# Substitutions in a minibinder against a TipAS domain

The target is a TipAS antibiotic-recognition domain-containing protein.

Target sequence: MAAGTPVADPAVQAEMDTHYQSVRRFRTPNAAAYKGLGRTYVEDPQFRSNYDKIADGLAAYQRDAMDAYADTRLS

Starting binder sequence: SFEGVRIGGYSAEEVREMVNRTFEEAKNESDSVFRAKVRDLLAELGYENADDLADVVAEMAKRRGKEGAMLELLAALLVLEQQALREAELANQ

The predicted pose of the binder on its target:
């Protein structure tokens, strides 16, 4: 992600919609489940280490972007 | 934590190990071999729509690489089954 891009940016949220459409092929998440998926990036060591090695804070950024998606599109 | 989540008779830890092993076996293979190994994993986990889901994972891999796609698969498997378990438990109260 570009430094300083807010999670609510339309391009970021369009990327989250693409992610959401992929996830729902397994099972459609409600808002709480999609947020739970986002928390996995930060709380699960395997996910956190793999995302943060790409860019510092990327795991938390992904979680925050998914929270915003859930709040605006799934609530 | 995913304590209590089971997929195809496998525990959450077993599923993580299976996903990680599949990635290690497939990471240096062609895209078609990668998809085939993902399809086989999903069939072993009990997904009758394994072909369709393997296509989803292969599409993810085009955007974020094979490692990223397998991580997304692992999260989807565990989190969504945890949701289903929670919903089933509430329905029995």
């Amino acid at each position: 992600m570009a430094a300083g891009t807010p999670v609510a940016d339309p391009a970021v949220q369009a990327e989250m919609d693409t992610h959401y459409q992929s996830v729902r092929r397994f099972r459609t998440p409600n808002a709480a489940a999609y947020k739970g998926l986002g928390r996995t990036y930060v709380e699960d060591p395997q996910f956190r280490s793999n995302y943060d090695k790409i860019a510092d804070g990327l795991a938390a950024y992904q979680r925050d972007a998914m929270d915003a998606y859930a709040d605006t599109r799934l609530s | 934590s995913f304590e209590g989540v089971r997929i195809g008779g496998y525990s959450a830890e077993e599923v993580r190990e299976m996903v990680n092993r599949t990635f290690e076996e497939a990471k240096n293979e062609s895209d078609s071999v990668f998809r085939a190994k993902v399809r086989d994993l999903l069939a072993e986990l009990g997904y009758e729509n394994a072909d369709d889901l393997a296509d989803v994972v292969a599409e993810m891999a085009k955007r974020r690489g094979k490692e990223g796609a397998m991580l997304e698969l692992l999260a989807a498997l565990l989190v969504l089954e945890q949701q289903a378990l929670r919903e089933a438990e509430l329905a029995n109260q």

All structures and changes in binding described here are computed predictions that no measurement has confirmed.

## Around target R25 and F26

Next to the starting design, which is the first parent, the L53→F, M60→H variant is predicted to bind worse. In binder helix 3, L53 rests against target R25 and F26, whereas phenylalanine keeps only F26. Histidine loses methionine's contact with target S22. New contacts elsewhere, including a salt bridge from binder E59 to target R25, apparently do not compensate.

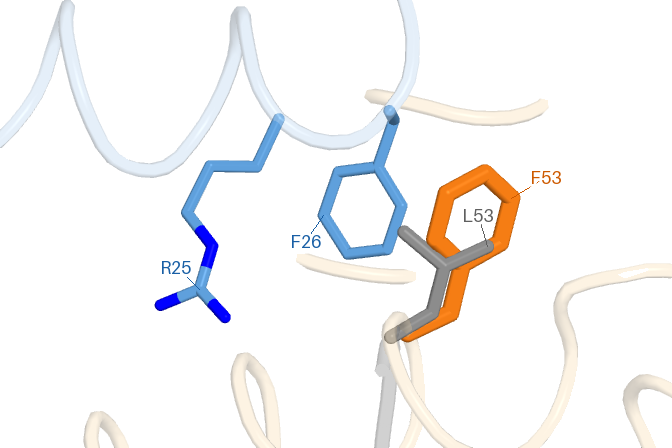
L53→F beside target R25 and F26, with the old side chain gray, the new one orange and target residues blue. In every panel, a dashed line is a polar contact in that particular model; the description keeps to bonds found in a majority of the models.

For L42→A with L80→R, the model expects binding to fall sharply. L42 only grazes the target, but L80, in helix 4, lies against target V23, F26, R27 and P29. Arginine hydrogen-bonds to the F26 backbone but gives up V23 and P29, and binder E81 loses its salt bridge to R27. Placing a charge on this largely nonpolar patch is the likelier cause.

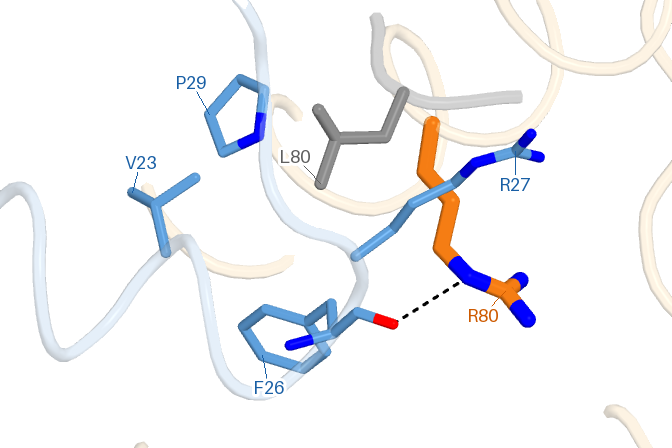
L80→R with target V23, F26, R27 and P29.

## The polar contacts and binder helix 4

With R16→E and M60→L, predicted binding comes out weaker than for the parent. R16, in helix 1, forms a salt bridge with target D44 and a hydrogen bond to Q46. Glutamate loses both and shares the charge of D44, which probably hurts. Leucine also drops the contact with target S22.

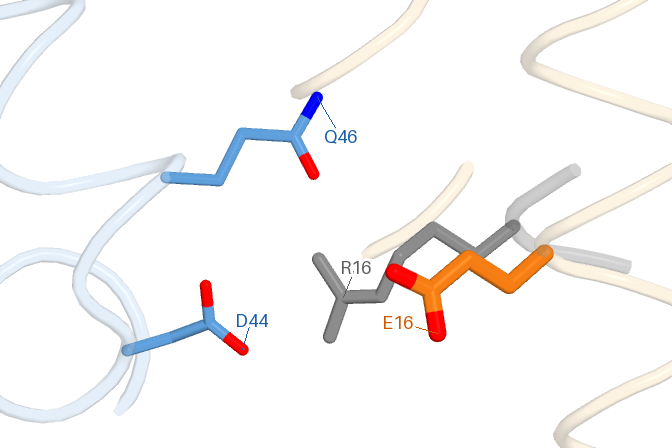
R16→E with target D44 and Q46.

Relative to the parent, V56→Y, E67→N and V79→W together weaken the modelled association. Tyrosine keeps target R25 but loses S22, and asparagine trades a salt bridge with target K53 for a hydrogen bond to N50. Tryptophan extends from target L37 to A33 and G36, but this wider coverage does not rescue the combination.

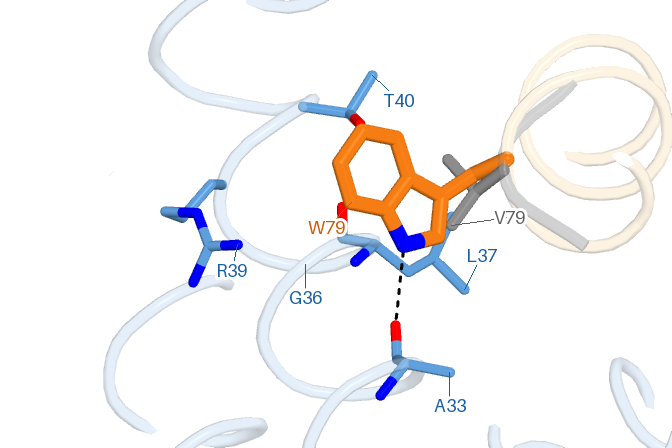
V79→W with target A33, G36, L37, R39 and T40.

The helix 4 substitutions L71→A and E72→I leave predicted binding about as it is, so the parent stays. Alanine gives up target Q46 and F47, keeping N50. Isoleucine replaces hydrogen bonds to target H19, Y41 and Y51 with nonpolar contact at H19. Avoiding the cost of burying a charge may offset the lost bonds.

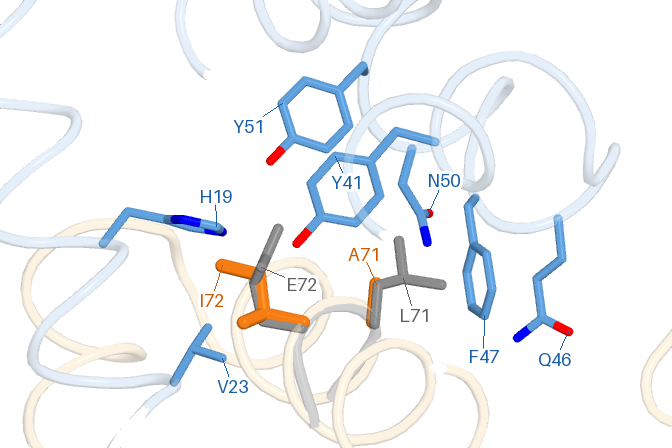
E72→I and L71→A with target H19, Y41, Q46, F47, N50 and Y51.

## Binder position 76 and the surrounding scaffold

Next to the parent, the E17→R, A76→I variant is predicted to bind better, and it becomes the new parent. Position 17 has no stable target contact with either side chain. A76 touches only target F26, while isoleucine also reaches V23 and L37. Filling this hydrophobic space is the likely benefit, although the two substitutions are not tested separately.

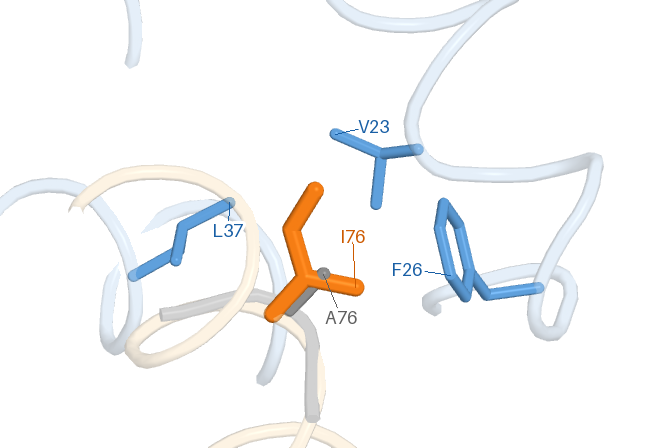
A76→I with target V23, F26 and L37.

For V33→T, the model expects binding to hold, and the parent is unchanged. Neither side chain at this helix 2 position engages the target. Binder V56 loses contact with target F26 without evident cost.

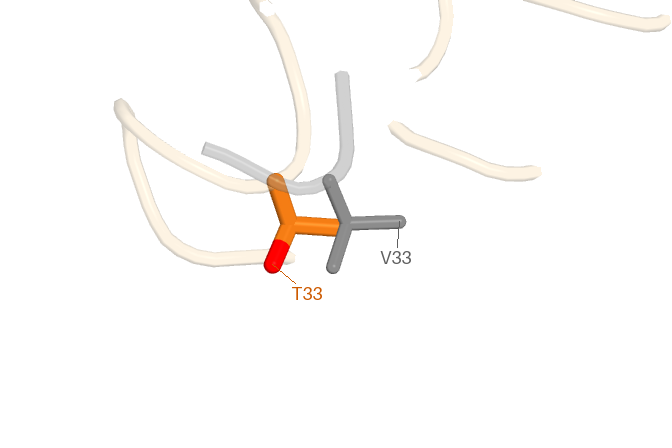
V33→T, with no target residue close enough to be drawn.

With L42→F, R63→S and I76→V, predicted binding comes out about equal to that of the parent, which is retained. Phenylalanine sits more fully against target F26, and serine removes a marginal contact with S22. Valine still reaches target V23, F26 and L37, suggesting that either branched side chain can fill the site.

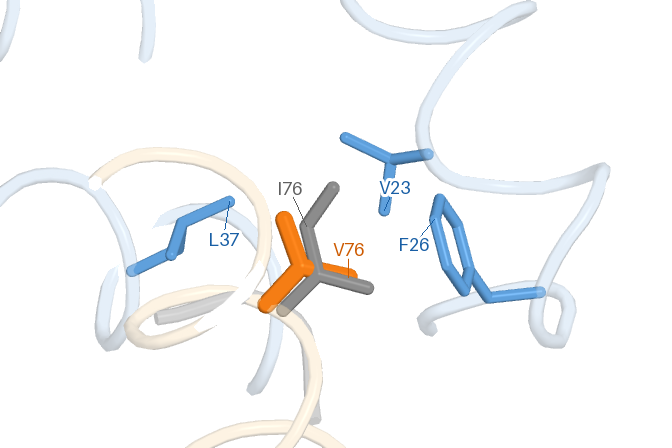
I76→V with target V23, F26 and L37.

Relative to the parent, A26→S does not appreciably alter the modelled association and is not kept. This helix 1 position makes no lasting target contact before or after, consistent with its tolerance of a hydroxyl group.

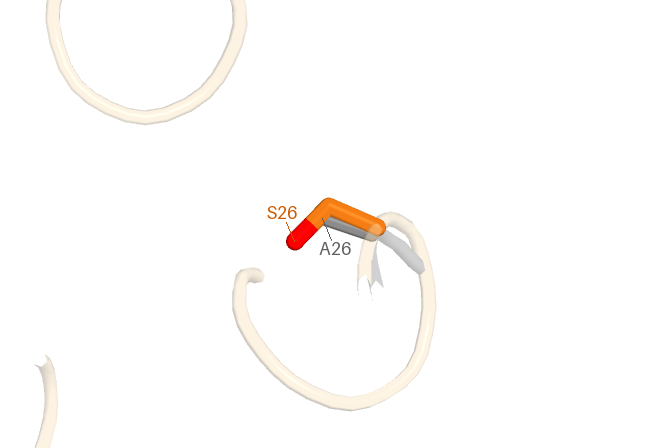
A26→S, with no target residue near enough to be shown.

## Along helix 4, from target K53 to the R27 loop

The helix 4 substitutions L71→M, V79→N and Q83→E strengthen predicted binding and are all carried forward. Methionine keeps target Q46 and N50 but loses F47. Asparagine stays on target L37 and exchanges contact with G36 for packing and a hydrogen bond at T40. Glutamate touches target A33 as glutamine did. Binder E72 also regains a hydrogen bond to target Y51. The gain cannot be assigned to any one change.

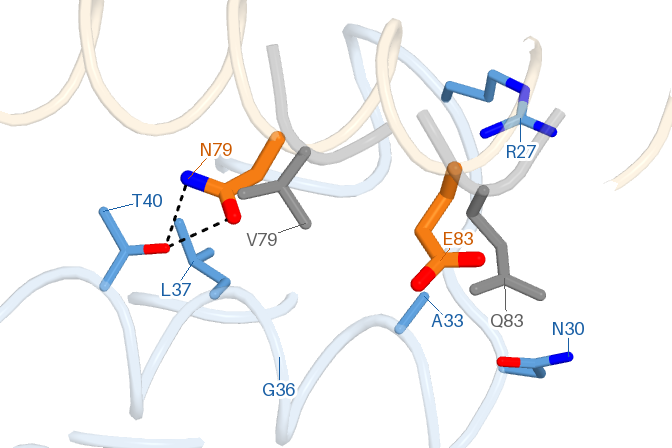
V79→N and Q83→E with target A33, G36, L37 and T40.

Next to the parent, the E67→D, L74→I, A84→L variant is predicted to bind worse. Aspartate, shorter than glutamate, loses the salt bridge to target K53, and isoleucine loses leucine's contact with F47. L84 settles against target R27, which alanine only brushed. Keeping charge or hydrophobicity thus seems insufficient when reach and shape change.

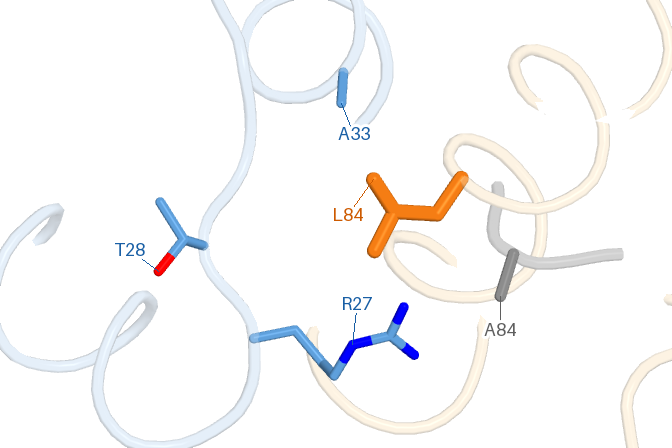
A84→L with target R27, T28 and A33.

For the reversion N79→V, the model expects binding to rise, and this variant becomes the parent. Valine contacts target L37 and T40 as asparagine did, without the hydrogen bond to T40. A nonpolar side chain probably suits L37 better than an amide, which is costly to strip of water. The earlier gain therefore probably came from the substitutions accompanying V79→N.

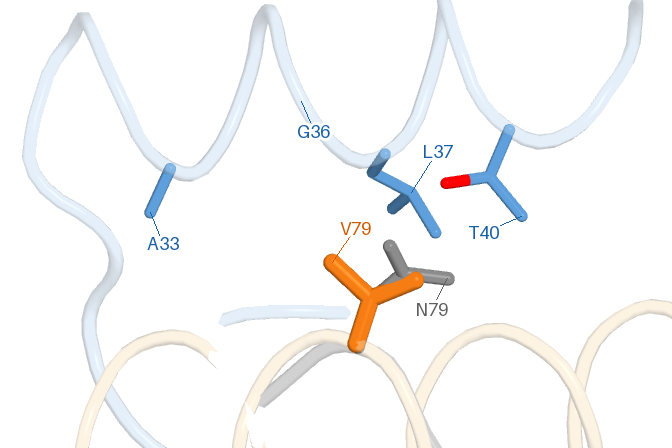
N79→V with target A33, G36, L37 and T40.

With E72→V, A75→F and E81→Q, predicted binding comes out far weaker than for the parent. Valine loses the hydrogen bonds and packing at target H19 and Y41, retaining only glancing contacts, and glutamine loses the salt bridge to R27. Phenylalanine adds target L37, T40 and M66 to alanine's Y41 and F47. The polar losses may dominate, although the earlier tolerance of I72 alongside A71 suggests that E72 is not indispensable.

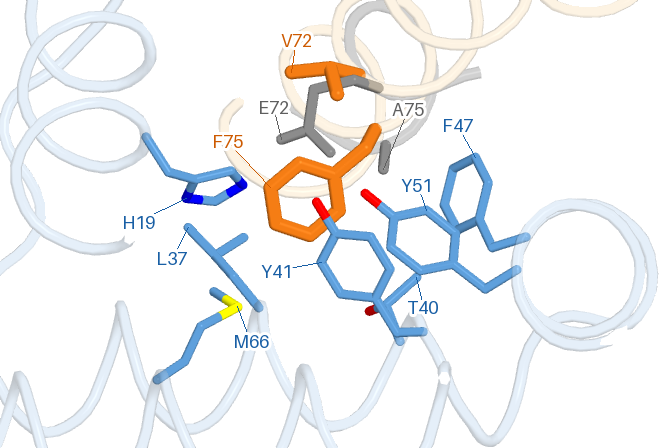
A75→F and E72→V with target H19, L37, T40, Y41, F47, Y51 and M66.

Relative to the parent, E67→L and L80→P greatly weaken the modelled association. L67 cannot form the salt bridge with target K53. Proline loses the packing of L80 against target V23 and R27 and its backbone hydrogen bond to R27. Lacking a backbone NH, it may also distort helix 4.

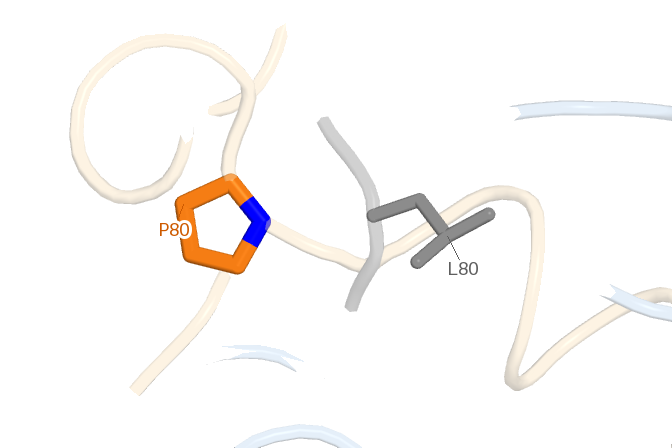
L80→P, with the old binder laid onto the new pose and no target residue close enough to be drawn.

The binder substitutions N20→R, E72→P and L77→F weaken predicted binding severely. In the parent, N20 hydrogen-bonds to target Q46, E72 hydrogen-bonds to H19 and Y41, and L77 touches F26. The variant cannot be placed reliably on the target, so its contacts offer no explanation. Proline disrupting helix 4 is one possibility.

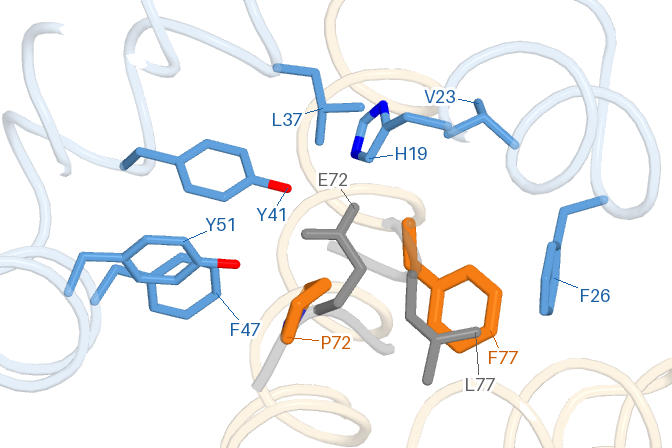
E72→P and L77→F with target H19, F26, Y41 and F47.

Next to the parent, the A75→F, E83→Q variant is predicted to bind better, and both substitutions are kept. Phenylalanine retains target F47 and exchanges Y41 for T40 and D44. Glutamine keeps target A33, adds packing at P29 and N30, and hydrogen-bonds to the backbone of T28 and N30. Unlike glutamate, it can donate hydrogen bonds to the loop's carbonyls. Either change may help, and F75 alone seems unlikely to explain the earlier decline with V72 and Q81.

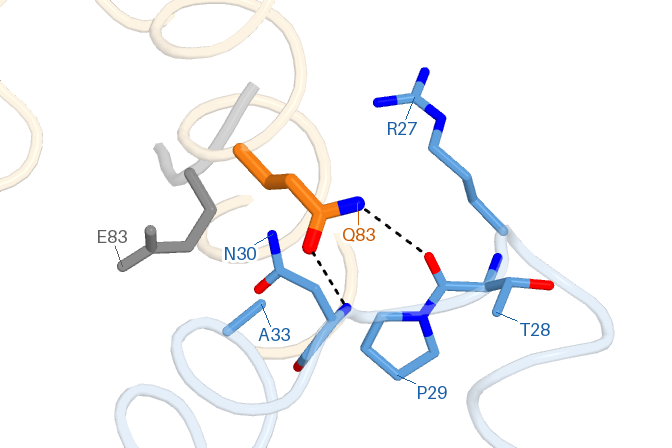
E83→Q with target R27, T28, P29, N30 and A33.

## The interface as a whole

This last variant is the best overall, predicted to bind far better than the starting design and with a confidently modelled interface. Its net substitutions are E17→R, L71→M, A75→F and A76→I.

Final binder sequence: SFEGVRIGGYSAEEVRRMVNRTFEEAKNESDSVFRAKVRDLLAELGYENADDLADVVAEMAKRRGKEGAMMELLFILLVLEQQALREAELANQ

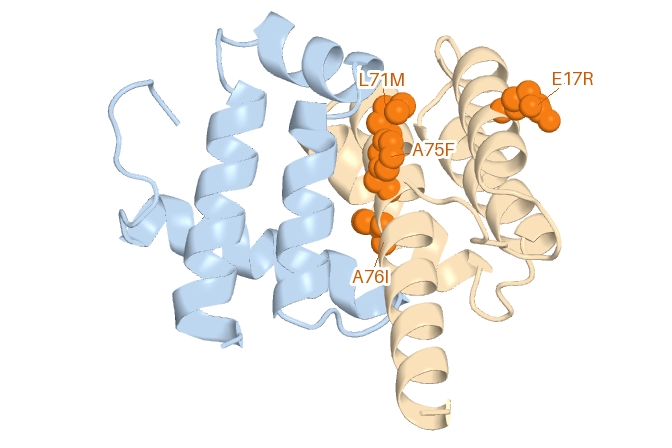
The final complex, with the target pale blue, the binder pale orange and side chains that differ from the start as orange spheres.

The predictions favor an intact helix 4 presenting nonpolar side chains to the target. Binder position 76 suits isoleucine or valine against target V23, F26 and L37, position 79 suits valine over asparagine beside L37, and position 80 suits leucine against F26, R27 and P29. Binder L53, V56, L73 and L77 complete the cover of target F26, while M71 and F75 lie against F47.

Around this core, the predictions favor matched polar partners: binder R16 for target D44 and Q46, E67 for K53, E81 for R27, and Q83 for the loop backbone. Binder E72 hydrogen-bonds to target H19 and Y41, though it is replaceable in one setting. Variants with proline in helix 4, arginine at position 80 or a broken salt bridge at 16, 67 or 81 are all predicted to bind worse. Each carries other substitutions too, so these are features to avoid provisionally.